The target is Immunity protein 50: MISHAELVESIFGYWPEFSDGRIEFFSFEQPGIVCLRIFYIDSNIQKAAAVSLRFTGVIDIDLSEVLSENVIDVLSVSSTSPAIVTIEGCYGLCGTFKCTSAEVTSVVPNNSFKADGYAAA

The starting binder is a nanobody, numbered sequentially along its chain: EVQLVESGGGLVQPGGSLRLSCAASGRTDGVTRMGWYRQAPGKGRELVAGIGTRGGRTGYADSVKGRFTISRDNAKNTLYLQMNSLRPEDTAVYYCAFRTRDETGGTVTTETYWGQGTLVTVSS

Modelled complex:
Amino acid sequence: MISHAELVESIFGYWPEFSDGRIEFFSFEQPGIVCLRIFYIDSNIQKAAAVSLRFTGVIDIDLSEVLSENVIDVLSVSSTSPAIVTIEGCYGLCGTFKCTSAEVTSVVPNNSFKADGYAAA
Amino acid sequence: EVQLVESGGGLVQPGGSLRLSCAASGRTDGVTRMGWYRQAPGKGRELVAGIGTRGGRTGYADSVKGRFTISRDNAKNTLYLQMNSLRPEDTAVYYCAFRTRDETGGTVTTETYWGQGTLVTVSS
Repeated sequence: MISHAELVESIFGYWPEFSDGRIEFFSFEQPGIVCLRIFYIDSNIQKAAAVSLRFTGVIDIDLSEVLSENVIDVLSVSSTSPAIVTIEGCYGLCGTFKCTSAEVTSVVPNNSFKADGYAAA
Repeated sequence: EVQLVESGGGLVQPGGSLRLSCAASGRTDGVTRMGWYRQAPGKGRELVAGIGTRGGRTGYADSVKGRFTISRDNAKNTLYLQMNSLRPEDTAVYYCAFRTRDETGGTVTTETYWGQGTLVTVSS
């Protein structure tokens, strides 16, 4: 139930769970808007992009451990209404919140990502 | 209902090494993250190292990068922290923590289970 998910799928060929993604930007705005920008690399297909997500109608925020570096293991959005957004972090930010709407707001491909240490995976 | 027991703490000289272990029992099928925290006297508890359950990705506090390594053995249900090049500022009680997630009936609940801690003292 993510609007404009095709923008991400056109880069990677699938909707990723953003494993090993690094959160570049996180914000909360009243009355219940959460934004994330995630730099995600799929080294198997040599694709990378910064993916911006916007969640509205946000309630029941249970997020913790925001640190200077935040690395995702899984980011998922349920098909329920309201949707449950889950961030399972390797390090840093983790937890859940609910939302009524989820949207991809931009996808910026990175054609030069091979200098990134994560490309060695 | 995860039960965690840490071991491997002790007194060690600066530059020395220790390996901490965290044995887990109970229901571990819902665990989403495992980590080591530490709490020095008079300070808050801090996340030192974390490992995710799906891909095994790791993260470390800047103060321990290059010196500490988190790992796990799924067959033994055990989490490890290898601590090398220990410094006096690493002195703390070290806690293992498992985070769980349950989505029964469309309700999401999360819990963090903690061990009782193991003391690491780095001193000459």

All structures and binding outcomes described here were computed, and none was measured.

## Variant 1: positions 33 and 50

Mutating R to K at position 33 (CDR1) and G to L at position 50 (CDR2) likely disfavored complex formation. Neither this variant nor the starting design could be placed reliably on the target, so contacts offered no explanation. The starting design remained the parent sequence, the best so far and the basis for further mutations.

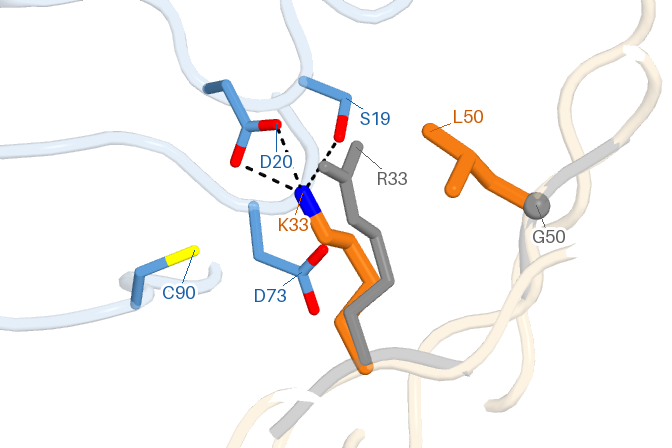
R33K and G50L near target D20 and D73, with the old binder laid onto the new pose, old side chains gray, new ones orange and target residues blue. Only one of the repeated predictions is pictured each time, with dashes for its possible hydrogen bonds; some don't hold up in repeat predictions, and the text doesn't count them.

## Variant 2: positions 33 and 55

In this model, R to K at position 33 with G to R at position 55 (CDR2) appeared to make a far better binder. A well-defined pose emerged, with K33 forming a salt bridge to target E65. R55 formed another to target E17, lay against S19 and D73, and made a backbone hydrogen bond to D73. Since K33 had not established a pose in variant 1, R55 plausibly helped anchor the binder on this acidic surface. Both mutations were kept.

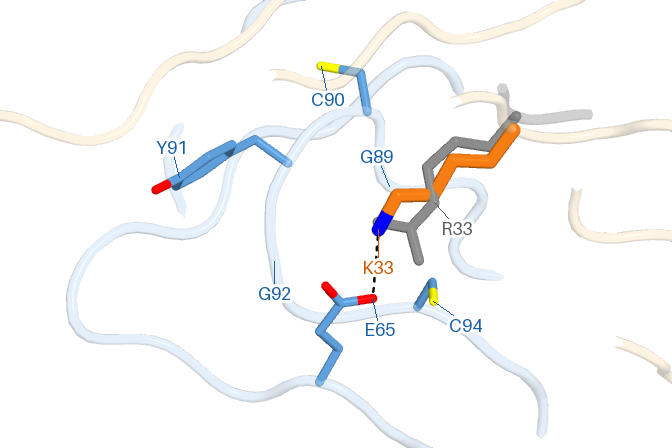
R33K beside target E65, C90 and G92.

## Variant 3: positions 59 and 110

With G to L at position 59 (CDR2) and T to Y at position 110 (CDR3), the interaction was predicted to be strongly disfavored. In the parent sequence, G59 had grazed target C90 and Y91, and T110 had grazed target D62. The variant had no dependable pose, perhaps because a larger side chain crowded one of these sites, and was discarded.

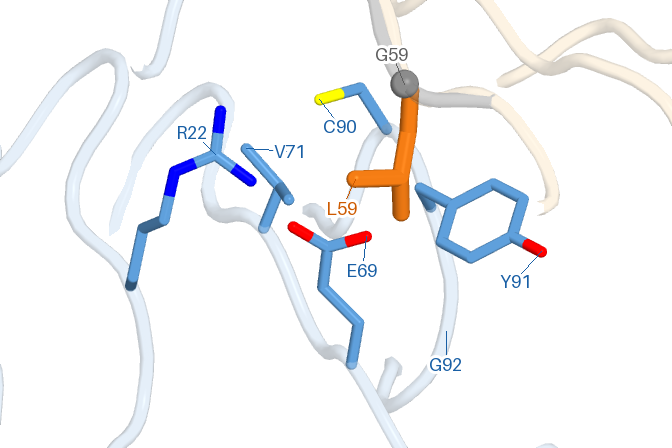
G59L near target V71, C90 and Y91, with the variant laid onto the earlier design's pose.

## Variant 4: positions 52 and 57

Comparing G to I at position 52 and R to K at position 57, both in CDR2, with the parent sequence gave the parent a large predicted advantage. G52 had sat at the edge of target D73 and C90, while R57 had rested on both and on D20. The pose became uncertain. Branched isoleucine may not have fitted, or lysine may have replaced arginine's broad, flat tip poorly.

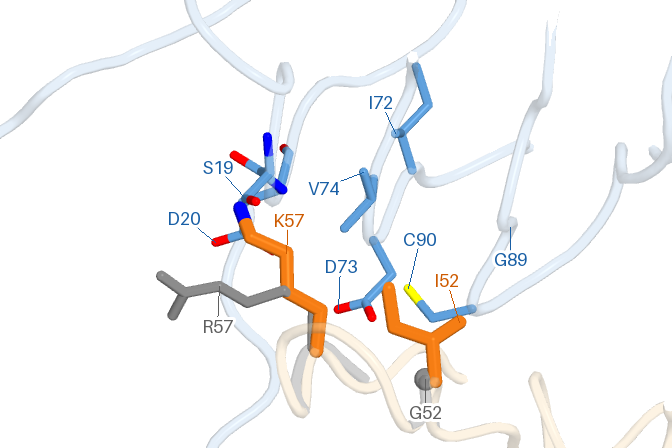
R57K and G52I near target D20, D73 and C90, with the variant laid onto the earlier design's pose.

## Variant 5: positions 33 and 59

With K to G at position 33 and G to K at position 59, affinity was estimated to be far below that of the parent sequence. Glycine could not replace K33's salt bridge to target E65, and lysine added bulk near target C90 and Y91. Either could explain why no reliable pose remained.

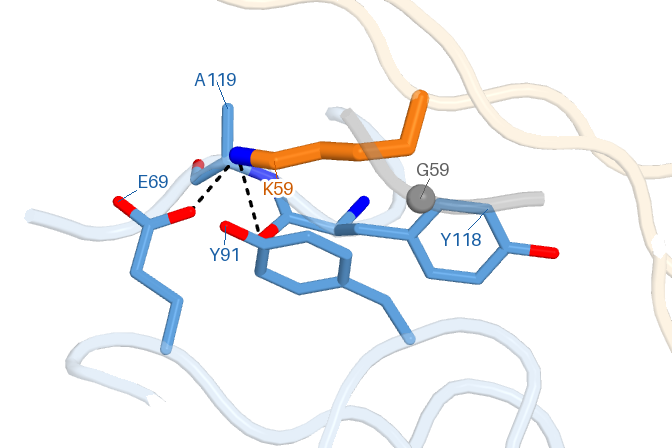
G59K with target E69 and Y91.

## Variant 6: positions 56 and 101

Changing G to K at position 56 (CDR2) and R to K at position 101 (CDR3) likely weakened complex formation greatly. G56 had made a backbone hydrogen bond to target D73, and R101 had touched and hydrogen-bonded to target T86. Both residues were now positively charged, yet the pose became uncertain, suggesting that charge alone was insufficient.

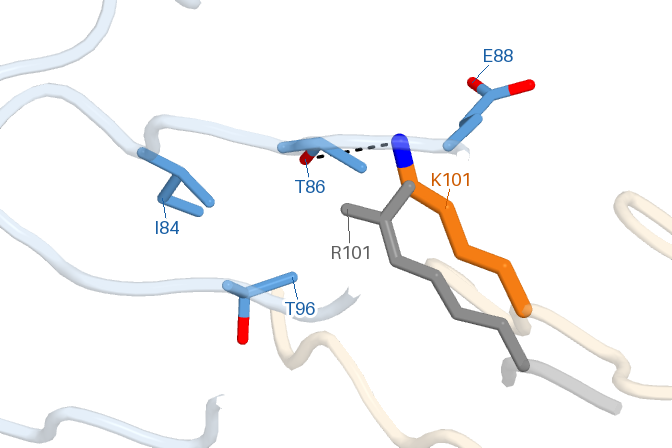
R101K beside target T86 and E88.

## Variant 7: positions 56 and 101

In the model, G to P at position 56 with R to Y at position 101 left the binder far worse at binding. Again no trustworthy pose retained the contacts with target D73 and T86. Glycine allows backbone shapes that other residues resist, so its loss may have hurt both variants, although neither isolated that change.

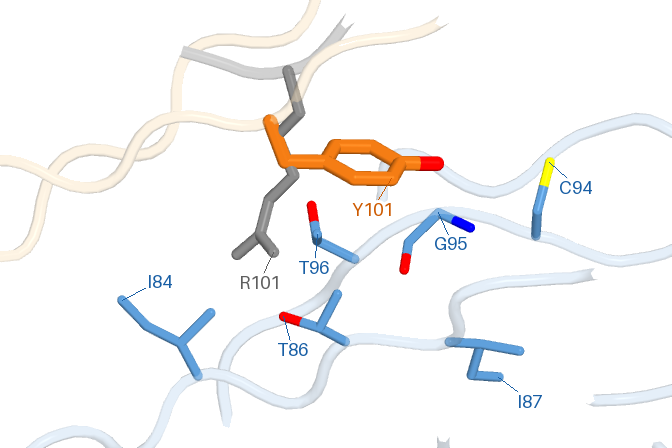
R101Y beside target T86, G95 and T96.

## Variant 8: positions 33 and 112

Under K to R at position 33 and T to Y at position 112 (CDR3), the interaction was predicted to be favored. The restored R33 kept the salt bridge to target E65, and also contacted target C90 and hydrogen-bonded to the G92 backbone, as its branched tip is well suited to do. Y112 leaned against target E65, whereas threonine had made no lasting contact. Binder L47 also gained a backbone hydrogen bond to target Y91. This variant became the parent sequence.

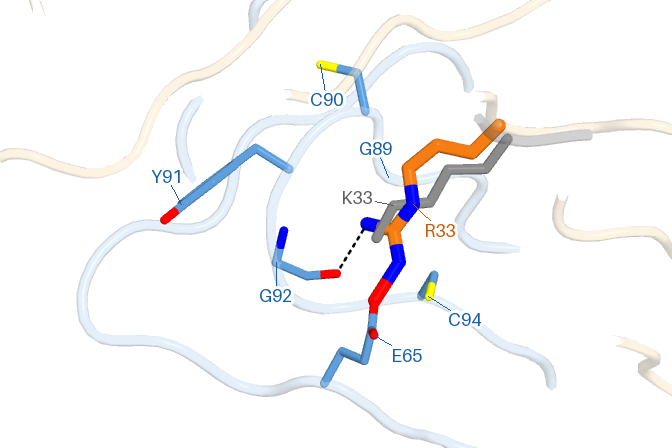
K33R among target E65, C90 and G92.

## Variant 9: positions 57 and 106

Against R to G at position 57 and G to D at position 106 (CDR3), the parent sequence held a large computed advantage. R57 had covered target S19, D20 and D73, with a salt bridge to D20, while glycine only skimmed the area. Binder Y37 and R101 also lost packing against target E65 and T86, respectively. Position 106 made no stable contact in either form, so losing R57 was the likelier cause.

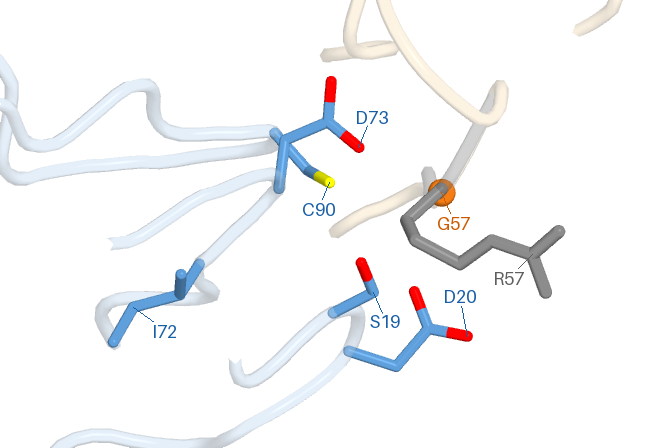
R57G beside target S19, D20 and D73.

## Variant 10: positions 32 and 112

For T to H at position 32 (CDR1) with Y to K at position 112, estimated affinity was lower than the parent's. H32 touched target E88 as threonine had, while K112 traded ring packing for a salt bridge to target E65. Binder R33 already paired with that glutamate, so a second positive charge may have offered less than the ring did.

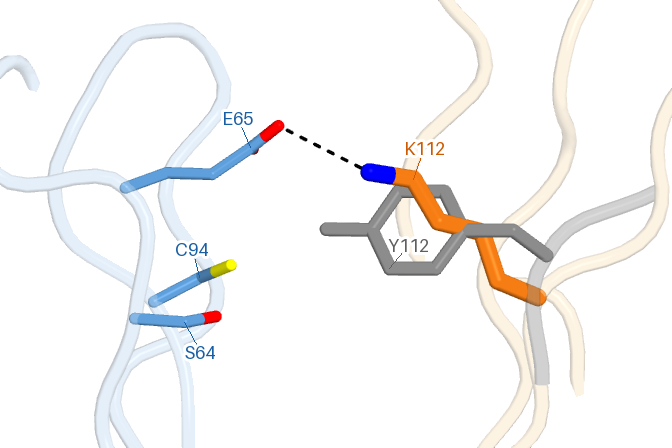
Y112K beside target S64 and E65.

## Variant 11: positions 55 and 57

Mutating R to N at position 55 and R to Y at position 57 likely disfavored the complex. N55 hydrogen-bonded to target E17, S19 and D73, and Y57 lay against S19 and D20. However, the salt bridges to E17 and D20 disappeared, as did the one between binder R54 and target E88. Removing two positive charges together probably suited this acidic patch poorly.

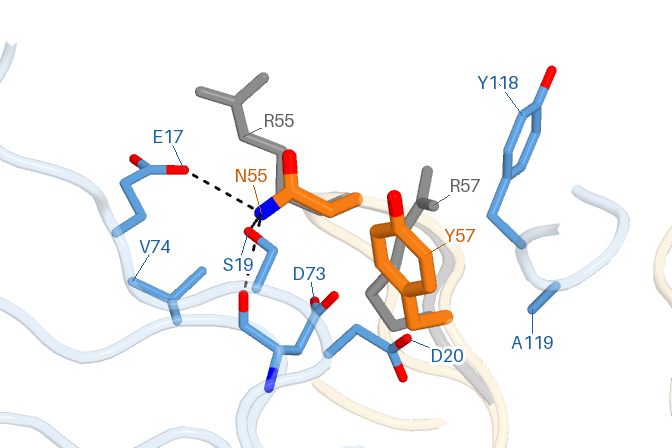
R57Y and R55N near target E17, S19, D20 and D73.

## Variant 12: positions 99 and 101

In this model, R to F at position 99 and R to I at position 101, both in CDR3, appeared to improve binding. F99 extended the old contact with target C94 to G95. I101 gave up a hydrogen bond to target T86 and a salt bridge to E88, but spread across T86, G95 and T96. Binder G106, V108 and T110 gained contacts with target K98, I84 and D62, respectively. Hydrophobic side chains seemed to seat the loop better on this uncharged patch, and both were carried forward.

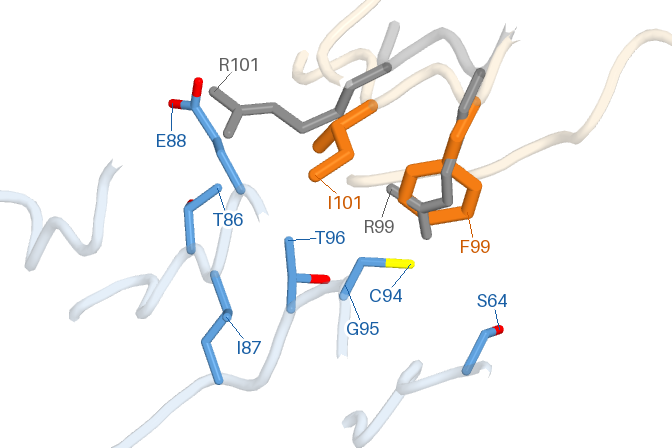
R101I and R99F against target T86, C94, G95 and T96.

## Variant 13: positions 33 and 59

With R to H at position 33 and G to R at position 59, the modelled interaction was strongly disfavored. H33 hydrogen-bonded to the backbone of target G89 and C90 but lacked the E65 salt bridge. R59 formed salt bridges to target D20 and E69 and touched V71 and Y91, while binder G56 lost its hydrogen bond to target D73. The new charge pairs apparently could not offset the losses.

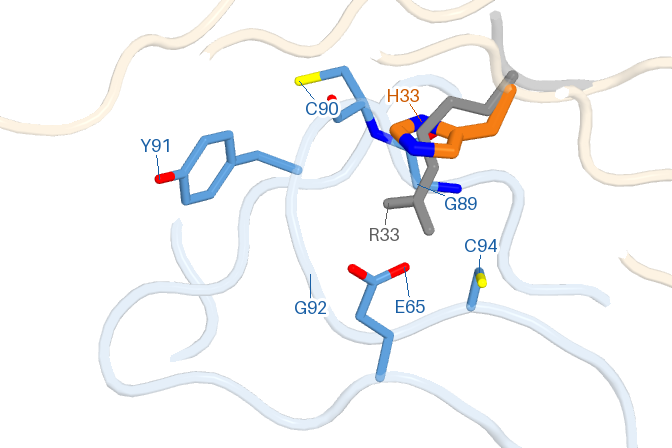
R33H near target E65, G89 and C90.

## Variant 14: positions 33 and 52

Weighing R to T at position 33 and G to N at position 52 against the parent sequence put the parent far ahead in predicted binding. No reliable pose survived. Threonine lacked the length and charge that R33 had offered target E65, and asparagine may have crowded target D73 and C90.

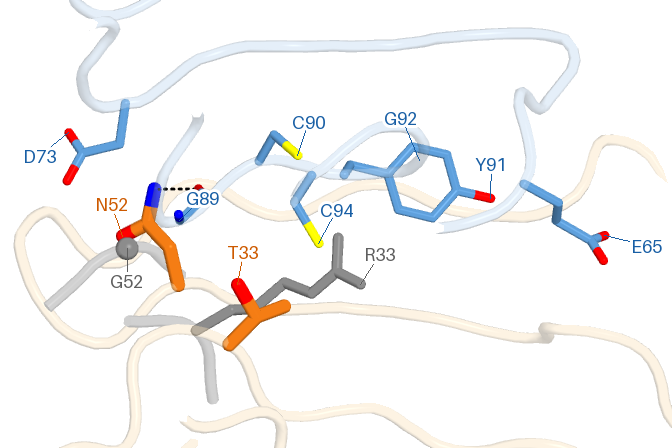
R33T and G52N near target E65, D73 and C90.

## Variant 15: positions 55 and 103

With R to W at position 55 and E to I at position 103 (CDR3), estimated affinity was close to the parent's. W55 replaced the salt bridge to target E17 with a hydrogen bond and packing, while binder R54 switched its salt bridge from target E88 to E17. I103 rested more fully on target I84 than glutamate had. Gains and losses seemingly balanced, and the parent sequence was retained.

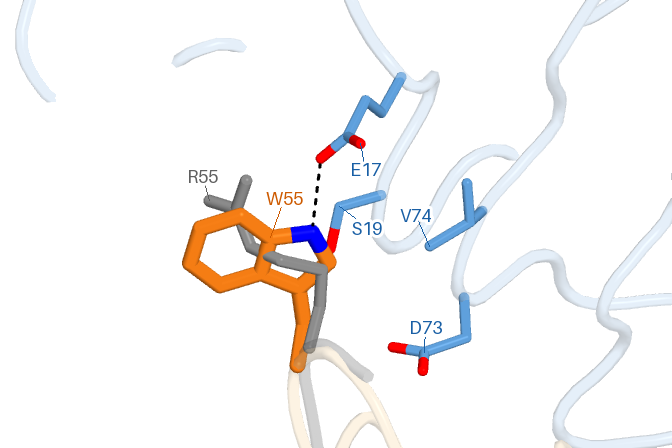
R55W beside target E17, S19 and D73.

## Variant 16: positions 53 and 59

Changing T to H at position 53 (CDR2) and G to S at position 59 likely hindered complex formation. H53 only brushed target D73, as threonine had, and S59 gained packing against target V71 and Y91. The contacts did not explain the decline, and neither mutation was kept.

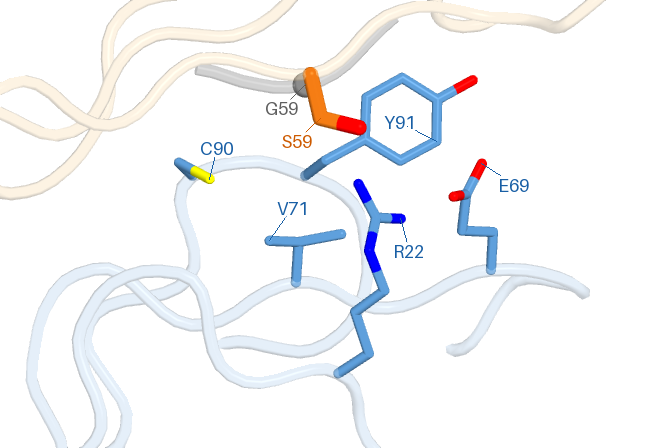
G59S beside target V71 and Y91.

## Variant 17: positions 99 and 101

In the model, F to D at position 99 with I to Q at position 101 made a far poorer binder. D99 gave up the packing on target C94 and G95 and brought a negative charge close to target E65. Q101 only skimmed the surface that isoleucine had covered. Repulsion and lost hydrophobic contact probably both contributed, and the parent sequence stood.

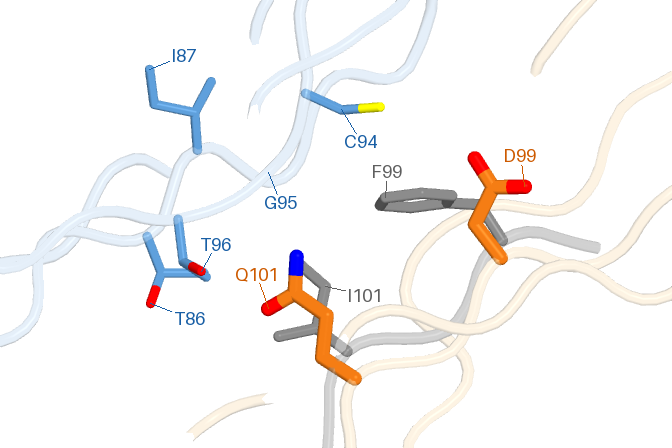
I101Q and F99D near target T86, C94, G95 and T96.

## What the predictions favor

Variant 12 was the best design, with a confidently modelled interface and far better predicted binding than the start. It carried G to R at position 55, R to F at 99, R to I at 101 and T to Y at 112.

Final sequence: EVQLVESGGGLVQPGGSLRLSCAASGRTDGVTRMGWYRQAPGKGRELVAGIGTRRGRTGYADSVKGRFTISRDNAKNTLYLQMNSLRPEDTAVYYCAFFTIDETGGTVTTEYYWGQGTLVTVSS

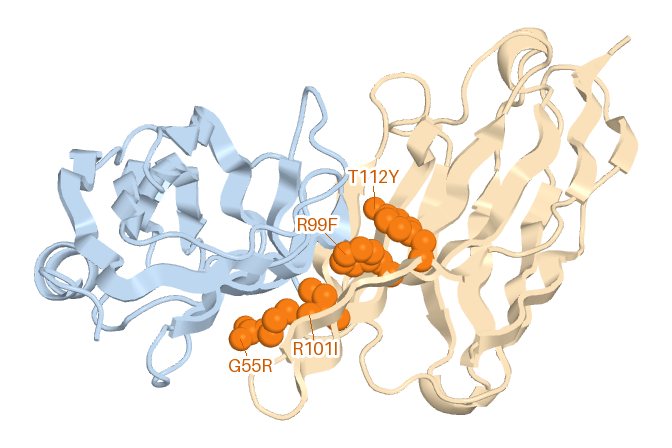
The final complex, with the target pale blue, the binder pale orange and side chains that differ from the start as orange spheres.

The predictions favored positive side chains facing the target's acidic residues: binder R33 at target E65, R57 at D20, R54 at E88 and framework K65 at E69. Position 55 suited a large residue reaching target E17, either arginine or, alongside I103, tryptophan. The backbone of binder residues 54 to 57 hydrogen-bonded to target D73.

In CDR3, the model preferred hydrophobic F99 and I101 over target T86 and C94 to T96, with V108 against I84 and aromatic Y112 beside S64 and E65. Framework Y37 and L47 supported the interface at target E65 and Y91.

The predictions argued against losing the positive charge at binder position 33 or 57, placing an acid near target E65, and replacing the glycines at binder positions 52, 56 and 59. Because mutations always came in pairs, these preferences remained inferences about each position.